Scientist: The surface in question belongs to a bacterial ferredoxin, where helices and neighbouring loops present a mix of nonpolar side chains, charged groups and exposed backbone. The target's sequence is MRITVDERNCCGHARCWVMAKEFYKLDSNGYNALRGQTVEVPRDMEKAARLGAKACPDRVITIIEE

The starting design, a 92-residue minibinder, is GVTVRTARRLLRRARNSPDRRLSWIQAKSTIVDAIWAGELTLDDIYAVRVEWIDVMLALGDSRGFIERSTRTFAEVLFPDVSTDEFVRRFLQ

The predicted pose of the binder on its target:
């Protein structure tokens, strides 16, 4: 599994981090630290990654199933 | 633990903070952790709905965004509750 986090549409509400702190991190300004990136998701983190993506009201996190 | 009184205080402080967005994130983190720990119930969350919504309004969030945000909140935190019912109660 990989995820892509959209750089431009993050509202800064940090819902992904609030709901899934074990996987998502925030930068110093409170935005998703993975903005603009596509990253591999470890198998033991897949549930957390999906939960954070579901929590985003602006749908900025895309799950890529492989 | 986190009580309704504490949650209300955190939300009011976030609304009035000079760094409102970061304070809001911290308040949400504390409240959501308390929900998952069983310290705050569904009824407790309904009890602080005004303070919660007021922070988003103070941040300049649109009514449409507030509704979408409330739906995803319900879907993730209270999956056994009808999302439509939660949104209706929370936004009334």

Colleague: Every structure and outcome here is computed from a model of the interface, not measured. Each round is compared with the incumbent, the best design so far.

Scientist: Round one is R21A, in the binder's second helix. Do you rate it positive, negative or null for predicted affinity?

Colleague: The starting design has no reliable placement on the target, so the arginine's partners are unknown. Negative, most likely. The variant is also unplaced, so contacts cannot explain the loss. R21 stays.

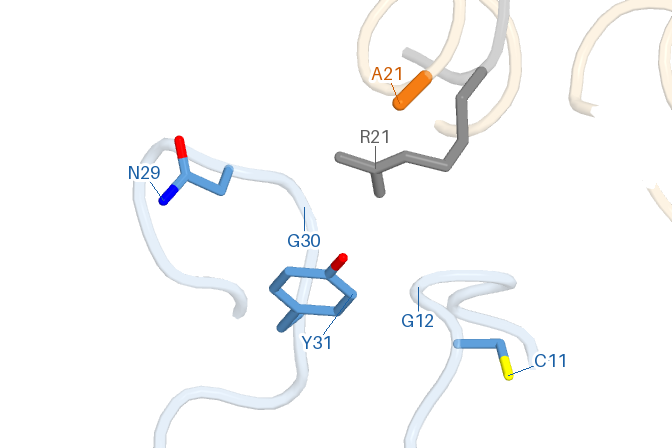
R21A near target C11, G12 and Y31, with the old side chain gray, the new one orange and target residues blue. Throughout, dashed lines are the polar contacts of just the one model drawn; a bond that most other predictions lack is treated as absent in the text.

Scientist: If W36L, in the same helix, were the only difference from the incumbent, would binding remain the same?

Colleague: W36 has no assignable partners either. Yes, predicted binding stays about the same. The smaller leucine leaves the docking uncertain and is not kept.

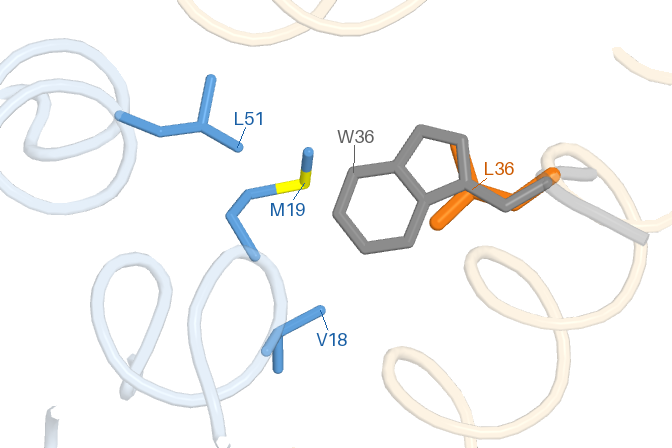
W36L beside target V18, M19 and L51.

Scientist: Would swapping the incumbent for the L22M variant improve our hit?

Colleague: What this second-helix leucine touches is unclear. No, it's predicted to be a lateral move. A more flexible nonpolar side chain does not settle the placement, and L22 remains.

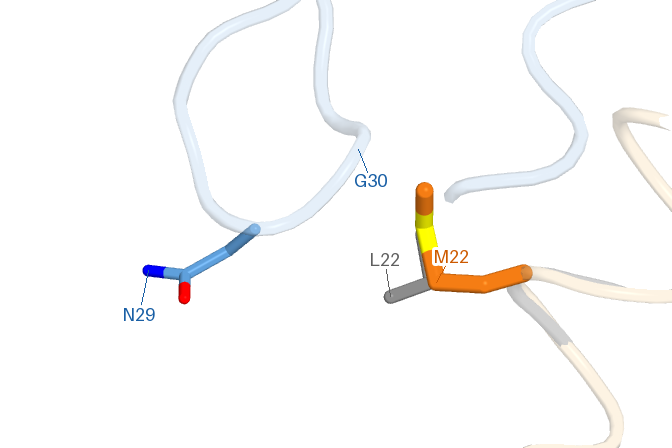
L22M beside target N29 and G30.

Scientist: How would R21K change the binder's engagement with the target?

Colleague: The arginine's contacts are still undefined. It weakens predicted engagement, and the complex stays uncertain. Lysine keeps the positive charge, so arginine's reach or hydrogen-bonding head may be what matters. R21 is retained.

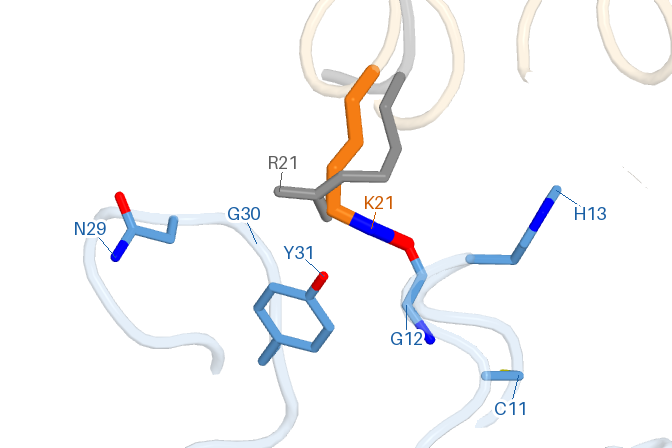
R21K near target C11, G12, H13 and Y31.

Scientist: Is complex formation favoured or disfavoured by I25P and V32L in the second helix, with L77Y in the fourth?

Colleague: None of the old residues has a dependable contact. Disfavoured, in the prediction, so the incumbent stands. Proline can disrupt a helix, but with no clear docking and three simultaneous changes, the cause is open.

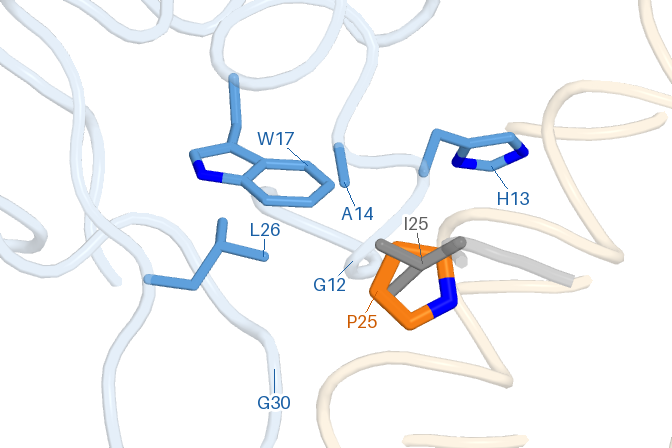
I25P near target A14, W17, L26 and G30.

Scientist: Rate V76I, in the fourth helix, as positive, negative or null for predicted affinity.

Colleague: The valine has no established partners. Positive, most likely, and this becomes the incumbent. The binder now takes a definite position, with I76 against target M19, L51, K54 and A55. The extra carbon may help seat this design on a largely nonpolar patch, to which the lysine's hydrocarbon stem can contribute.

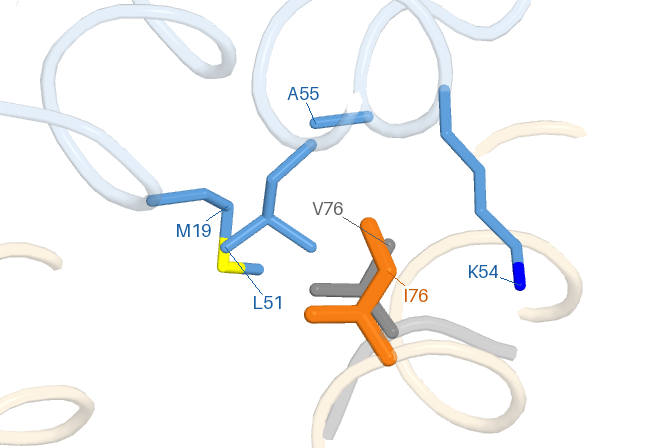
V76I among target M19, L51, K54 and A55.

Scientist: If S29Y, R68Y and S69N were the only differences, would binding remain the same?

Colleague: On the second helix, S29 rests on target W17 and hydrogen-bonds to target K21. On the fourth, R68 forms a salt bridge with target D58, while S69 meets target P57 and makes a backbone hydrogen bond with target R15. No, binding is expected to decrease. The placement becomes unreliable again, perhaps through crowding or the lost charge pair. All three are dropped.

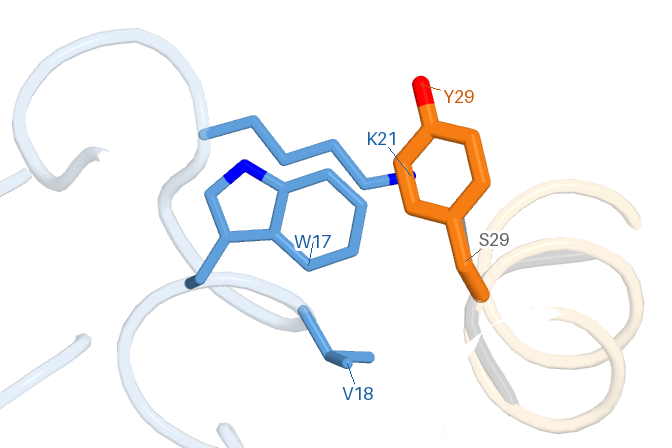
S29Y laid onto the earlier design's pose, beside target W17, V18 and K21.

Scientist: Would swapping in the L22K variant improve our hit?

Colleague: L22 only grazes target N29 and G30. No, the prediction is a sideways step. Lysine hydrogen-bonds to the backbone of target S28 and leans on N29, but binder I25 loses target H13 and binder T72 loses target A55. Gains and losses plausibly cancel, and L22 stays.

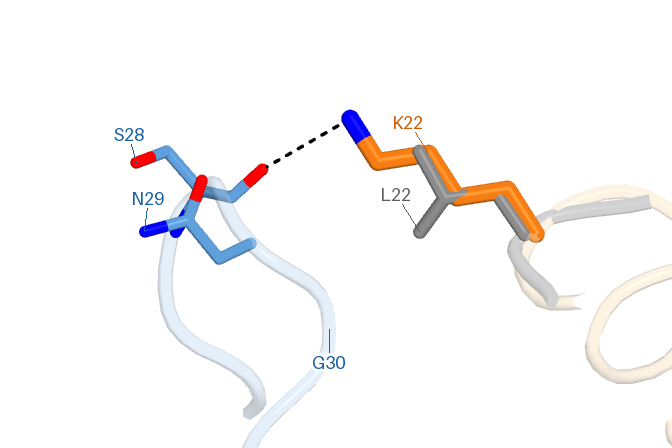
L22K beside target S28, N29 and G30.

Scientist: How would F65W, R68L and F73L, all in the fourth helix, change engagement?

Colleague: F65 lies against target H13, P57 and D58, R68 pairs with that same aspartate, and F73 brushes target M19. They weaken modelled engagement and are discarded. No trustworthy docking remains. A larger ring or the missing salt bridge could be responsible, but this round cannot separate the changes.

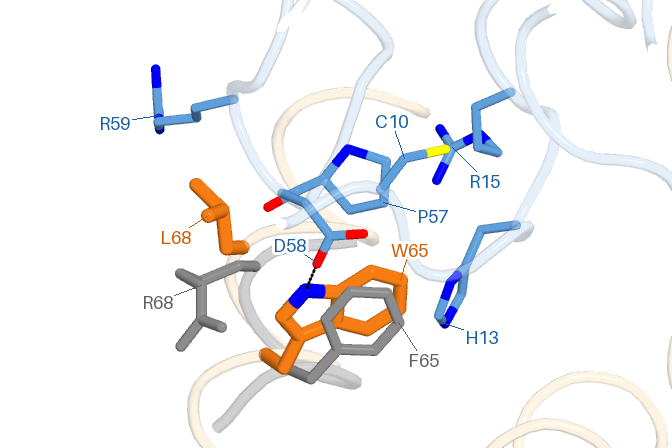
F65W and R68L near target H13, R15, P57 and D58.

Scientist: Is complex formation favoured or disfavoured by D61Y, in a binder loop?

Colleague: D61 hydrogen-bonds to target H13. Neither; predicted formation is about the same, so the change is not kept. Tyrosine skims target C11, G12 and H13. Binder K28 and S69 gain hydrogen bonds to H13 and binder F73 meets target R15, while binder W24 and I25 lose contacts with H13. That looks like an even trade.

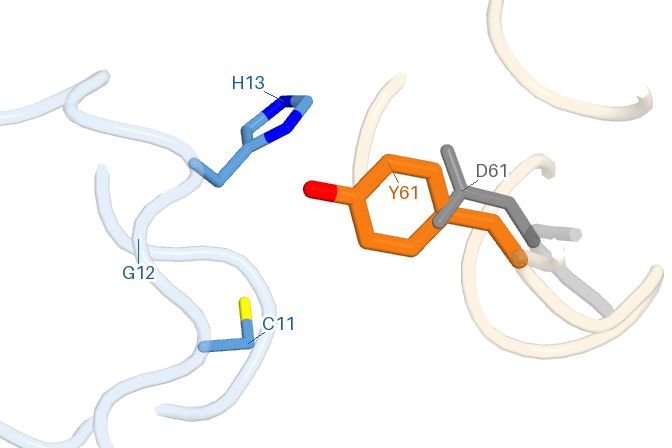
D61Y beside target C11, G12 and H13.

Scientist: Rate K28Q, in the second helix, as positive, negative or null for predicted affinity.

Colleague: K28 hydrogen-bonds to the backbone of target H13 and sits near target R15, another positive charge. Positive, most likely, and by a wide margin. Glutamine keeps the backbone bond, hydrogen-bonds to R15 and nestles against both R15 and target V18. Binder R21 also gains a bond to the backbone of target G30. Replacing repulsion with a neutral hydrogen-bonding partner probably explains the gain. Q28 joins the incumbent.

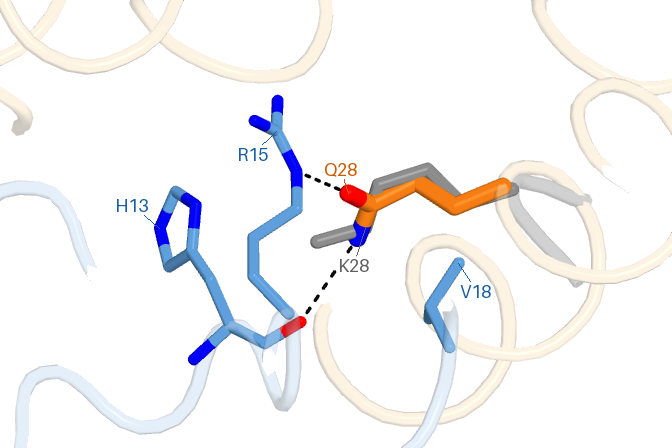
K28Q beside target H13, R15 and V18.

Scientist: If W24F, F65R and L77N were the only differences, would binding remain the same?

Colleague: W24, in the second helix, touches and hydrogen-bonds to target H13. F65 covers target C11, H13, P57 and D58, and L77 meets target M19. No, predicted binding would fall sharply, so none is kept. F24 has no lasting contact, R65 touches C11 and forms a salt bridge with D58, and N77 still meets M19. Other contacts shift, and binder Q28 loses its bond to H13. A looser hold on that histidine, or a polar group against methionine, may outweigh the new charge pair.

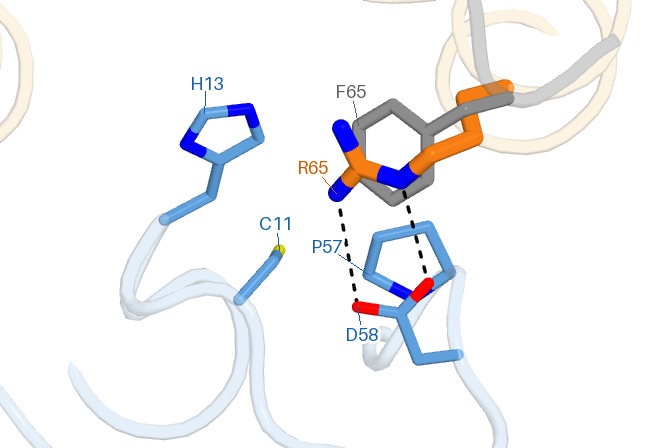
F65R among target C11, H13, P57 and D58.

Scientist: Would swapping the incumbent for a variant with F73L alone improve our hit?

Colleague: F73 lightly touches target R15 and M19. No, it's a lateral change in the model. Leucine makes the same faint contacts, suggesting the ring adds little here. F73 stays.

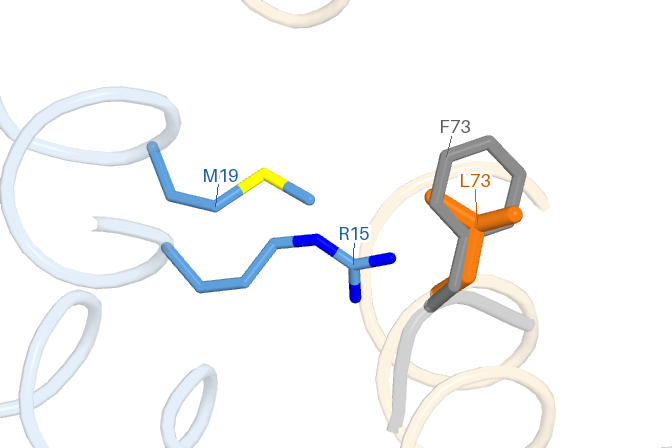
F73L beside target R15 and M19.

Scientist: How would I53R, D61Y and F65Q change engagement?

Colleague: I53, in the third helix, has no persistent target contact. D61 bonds to target H13, and F65 still covers target C11, H13, P57 and D58. They greatly strengthen predicted engagement, and all three carry forward.

Y61 now lies against C11 and H13 and hydrogen-bonds to the backbone of target C11, G12 and H13. Q65 makes only glancing contact, and R53 nothing steady. Binder R21 shifts its backbone bonds from target N29 and G30 to C11, binder I25 and T72 reach target L26 and P57 respectively, and binder W24 loses its bond to H13. Since D61Y alone is neutral in an earlier incumbent, the smaller residue at 65 may give tyrosine room, though no single change can take the credit.

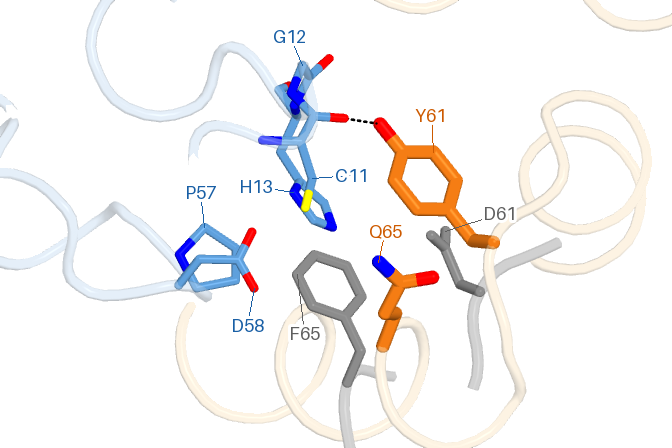
D61Y and F65Q near target C11, G12, H13, P57 and D58.

Scientist: Is complex formation favoured or disfavoured by the reversal I76V?

Colleague: I76 sits against target M19, L51, K54 and A55. Neither; computed formation is essentially unaffected. Valine loses L51 but holds the rest. The extra carbon perhaps matters less once other parts of the interface are better anchored. The incumbent keeps I76.

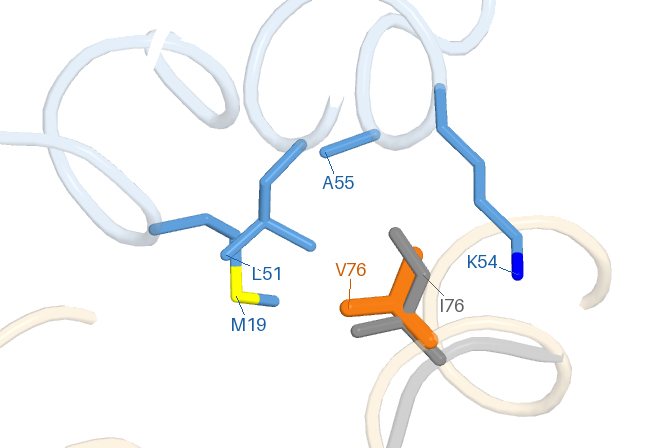
I76V among target M19, L51, K54 and A55.

Scientist: Rate I25H, R68A and I76Y together as positive, negative or null for predicted affinity.

Colleague: I25 fits against target A14, W17, L26 and G30, R68 pairs with target D58, and I76 occupies the patch just described. Negative, most likely, and strongly so. H25 bonds to the backbone of target G12 and G30 but leaves W17. A68 cannot form the salt bridge, and binder Y76 and V32 both lose target M19. The lost nonpolar contact and charge pairing may both contribute. The incumbent stands.

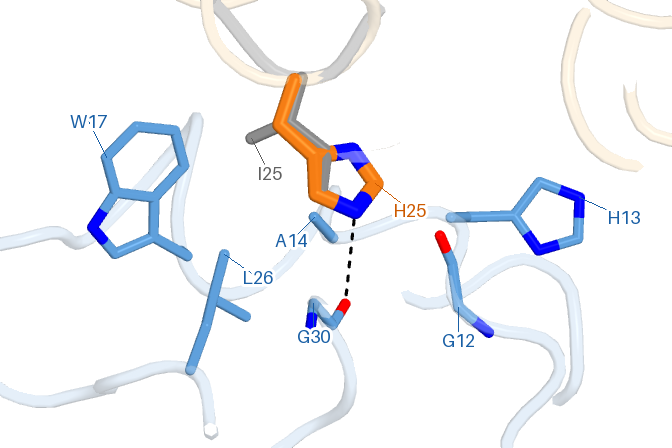
I25H among target G12, A14, W17, L26 and G30.

Scientist: If R21L were the only difference, would binding remain the same?

Colleague: R21 hydrogen-bonds to target Y31 and the backbone of target C11 and G12, while lying against G12 and Y31. No, it is predicted to drop steeply. Leucine merely grazes target G12, N29 and Y31, and binder Y61 loses its bond to the backbone of target H13. Alanine and lysine also fare worse in the starting design, so arginine's long reach and forked hydrogen-bond donor seem important. R21 stays.

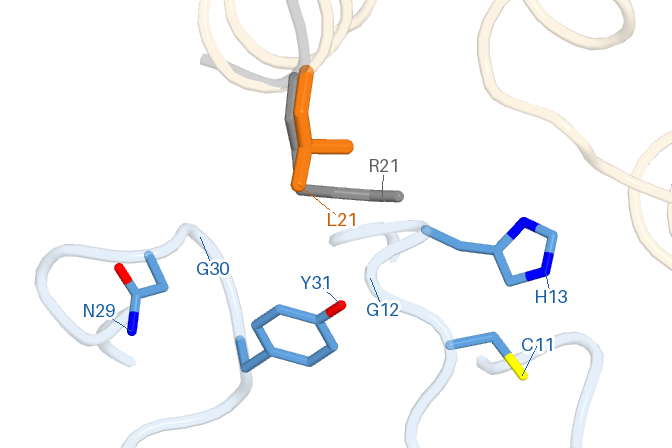
R21L near target C11, G12, N29 and Y31.

Scientist: Would swapping the incumbent for the variant with Q28I, W36L and Y61Q improve our hit?

Colleague: Q28 bonds to target H13 and R15 and touches V18, W36 rests on target M19, and Y61 holds the target backbone from C11 to H13. No, a large predicted setback, and none is kept. I28 touches R15 and V18 without the hydrogen bonds, L36 scarcely reaches M19, and Q61 only brushes H13. Binder R21 also loses its bond to C11. The broken polar network is a plausible cause, although W36L's earlier neutrality, in a design with no clear placement, does not rule it out.

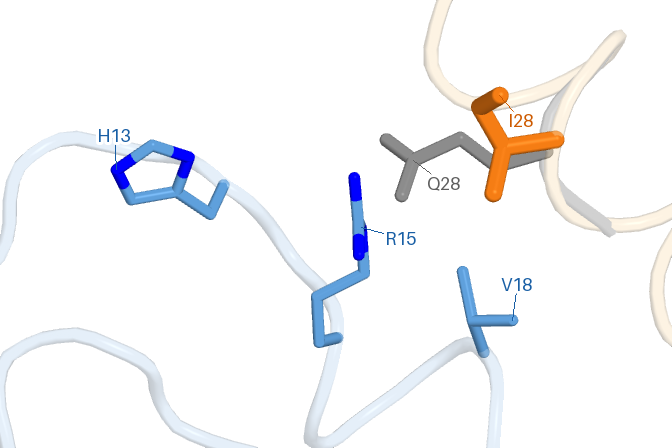
Q28I beside target H13, R15 and V18.

Scientist: Which design comes out best overall?

Colleague: The one carrying K28Q, I53R, D61Y, F65Q and V76I, which has a confidently modelled interface and is predicted to bind far better than the start. Its sequence is GVTVRTARRLLRRARNSPDRRLSWIQAQSTIVDAIWAGELTLDDIYAVRVEWRDVMLALGYSRGQIERSTRTFAEILFPDVSTDEFVRRFLQ

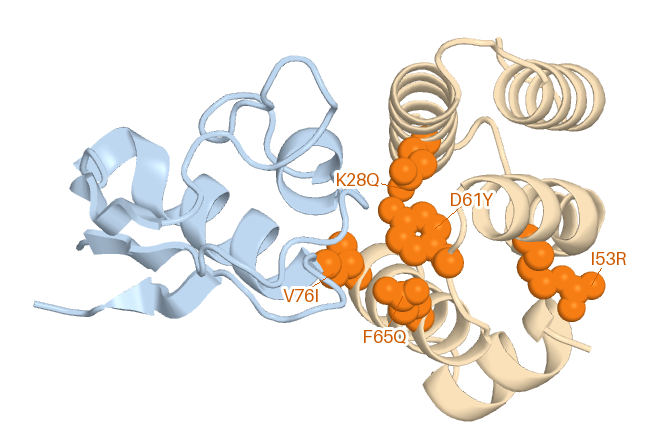
The whole final complex, with the target pale blue, the binder pale orange and side chains that differ from the start as orange spheres.

Scientist: So what does this target want from a binder?

Colleague: The predictions favour hydrogen bonds to the target's loop backbone from C11 to H13, supplied by binder R21, Q28 and Y61. The tyrosine's support comes only in company with Q65 and R53. Near target R15, they prefer a neutral amide to lysine.

They also favour nonpolar cover: binder I25 on target A14, W17 and L26, and binder V32, W36, I76 and L77 around target M19, with valine serving at 76 in the developed interface. Salt bridges from binder R68 to target D58 and binder D33 to target K21 complete the modelled site, along with the binder's small polar S29, S69 and T72, though none of these is tested alone.

Binder positions 22 and 73 appear tolerant. The predictions argue against replacing R21, and against combinations that strip the loop's hydrogen bonds, put proline or histidine at 25, or give up the charge at 68.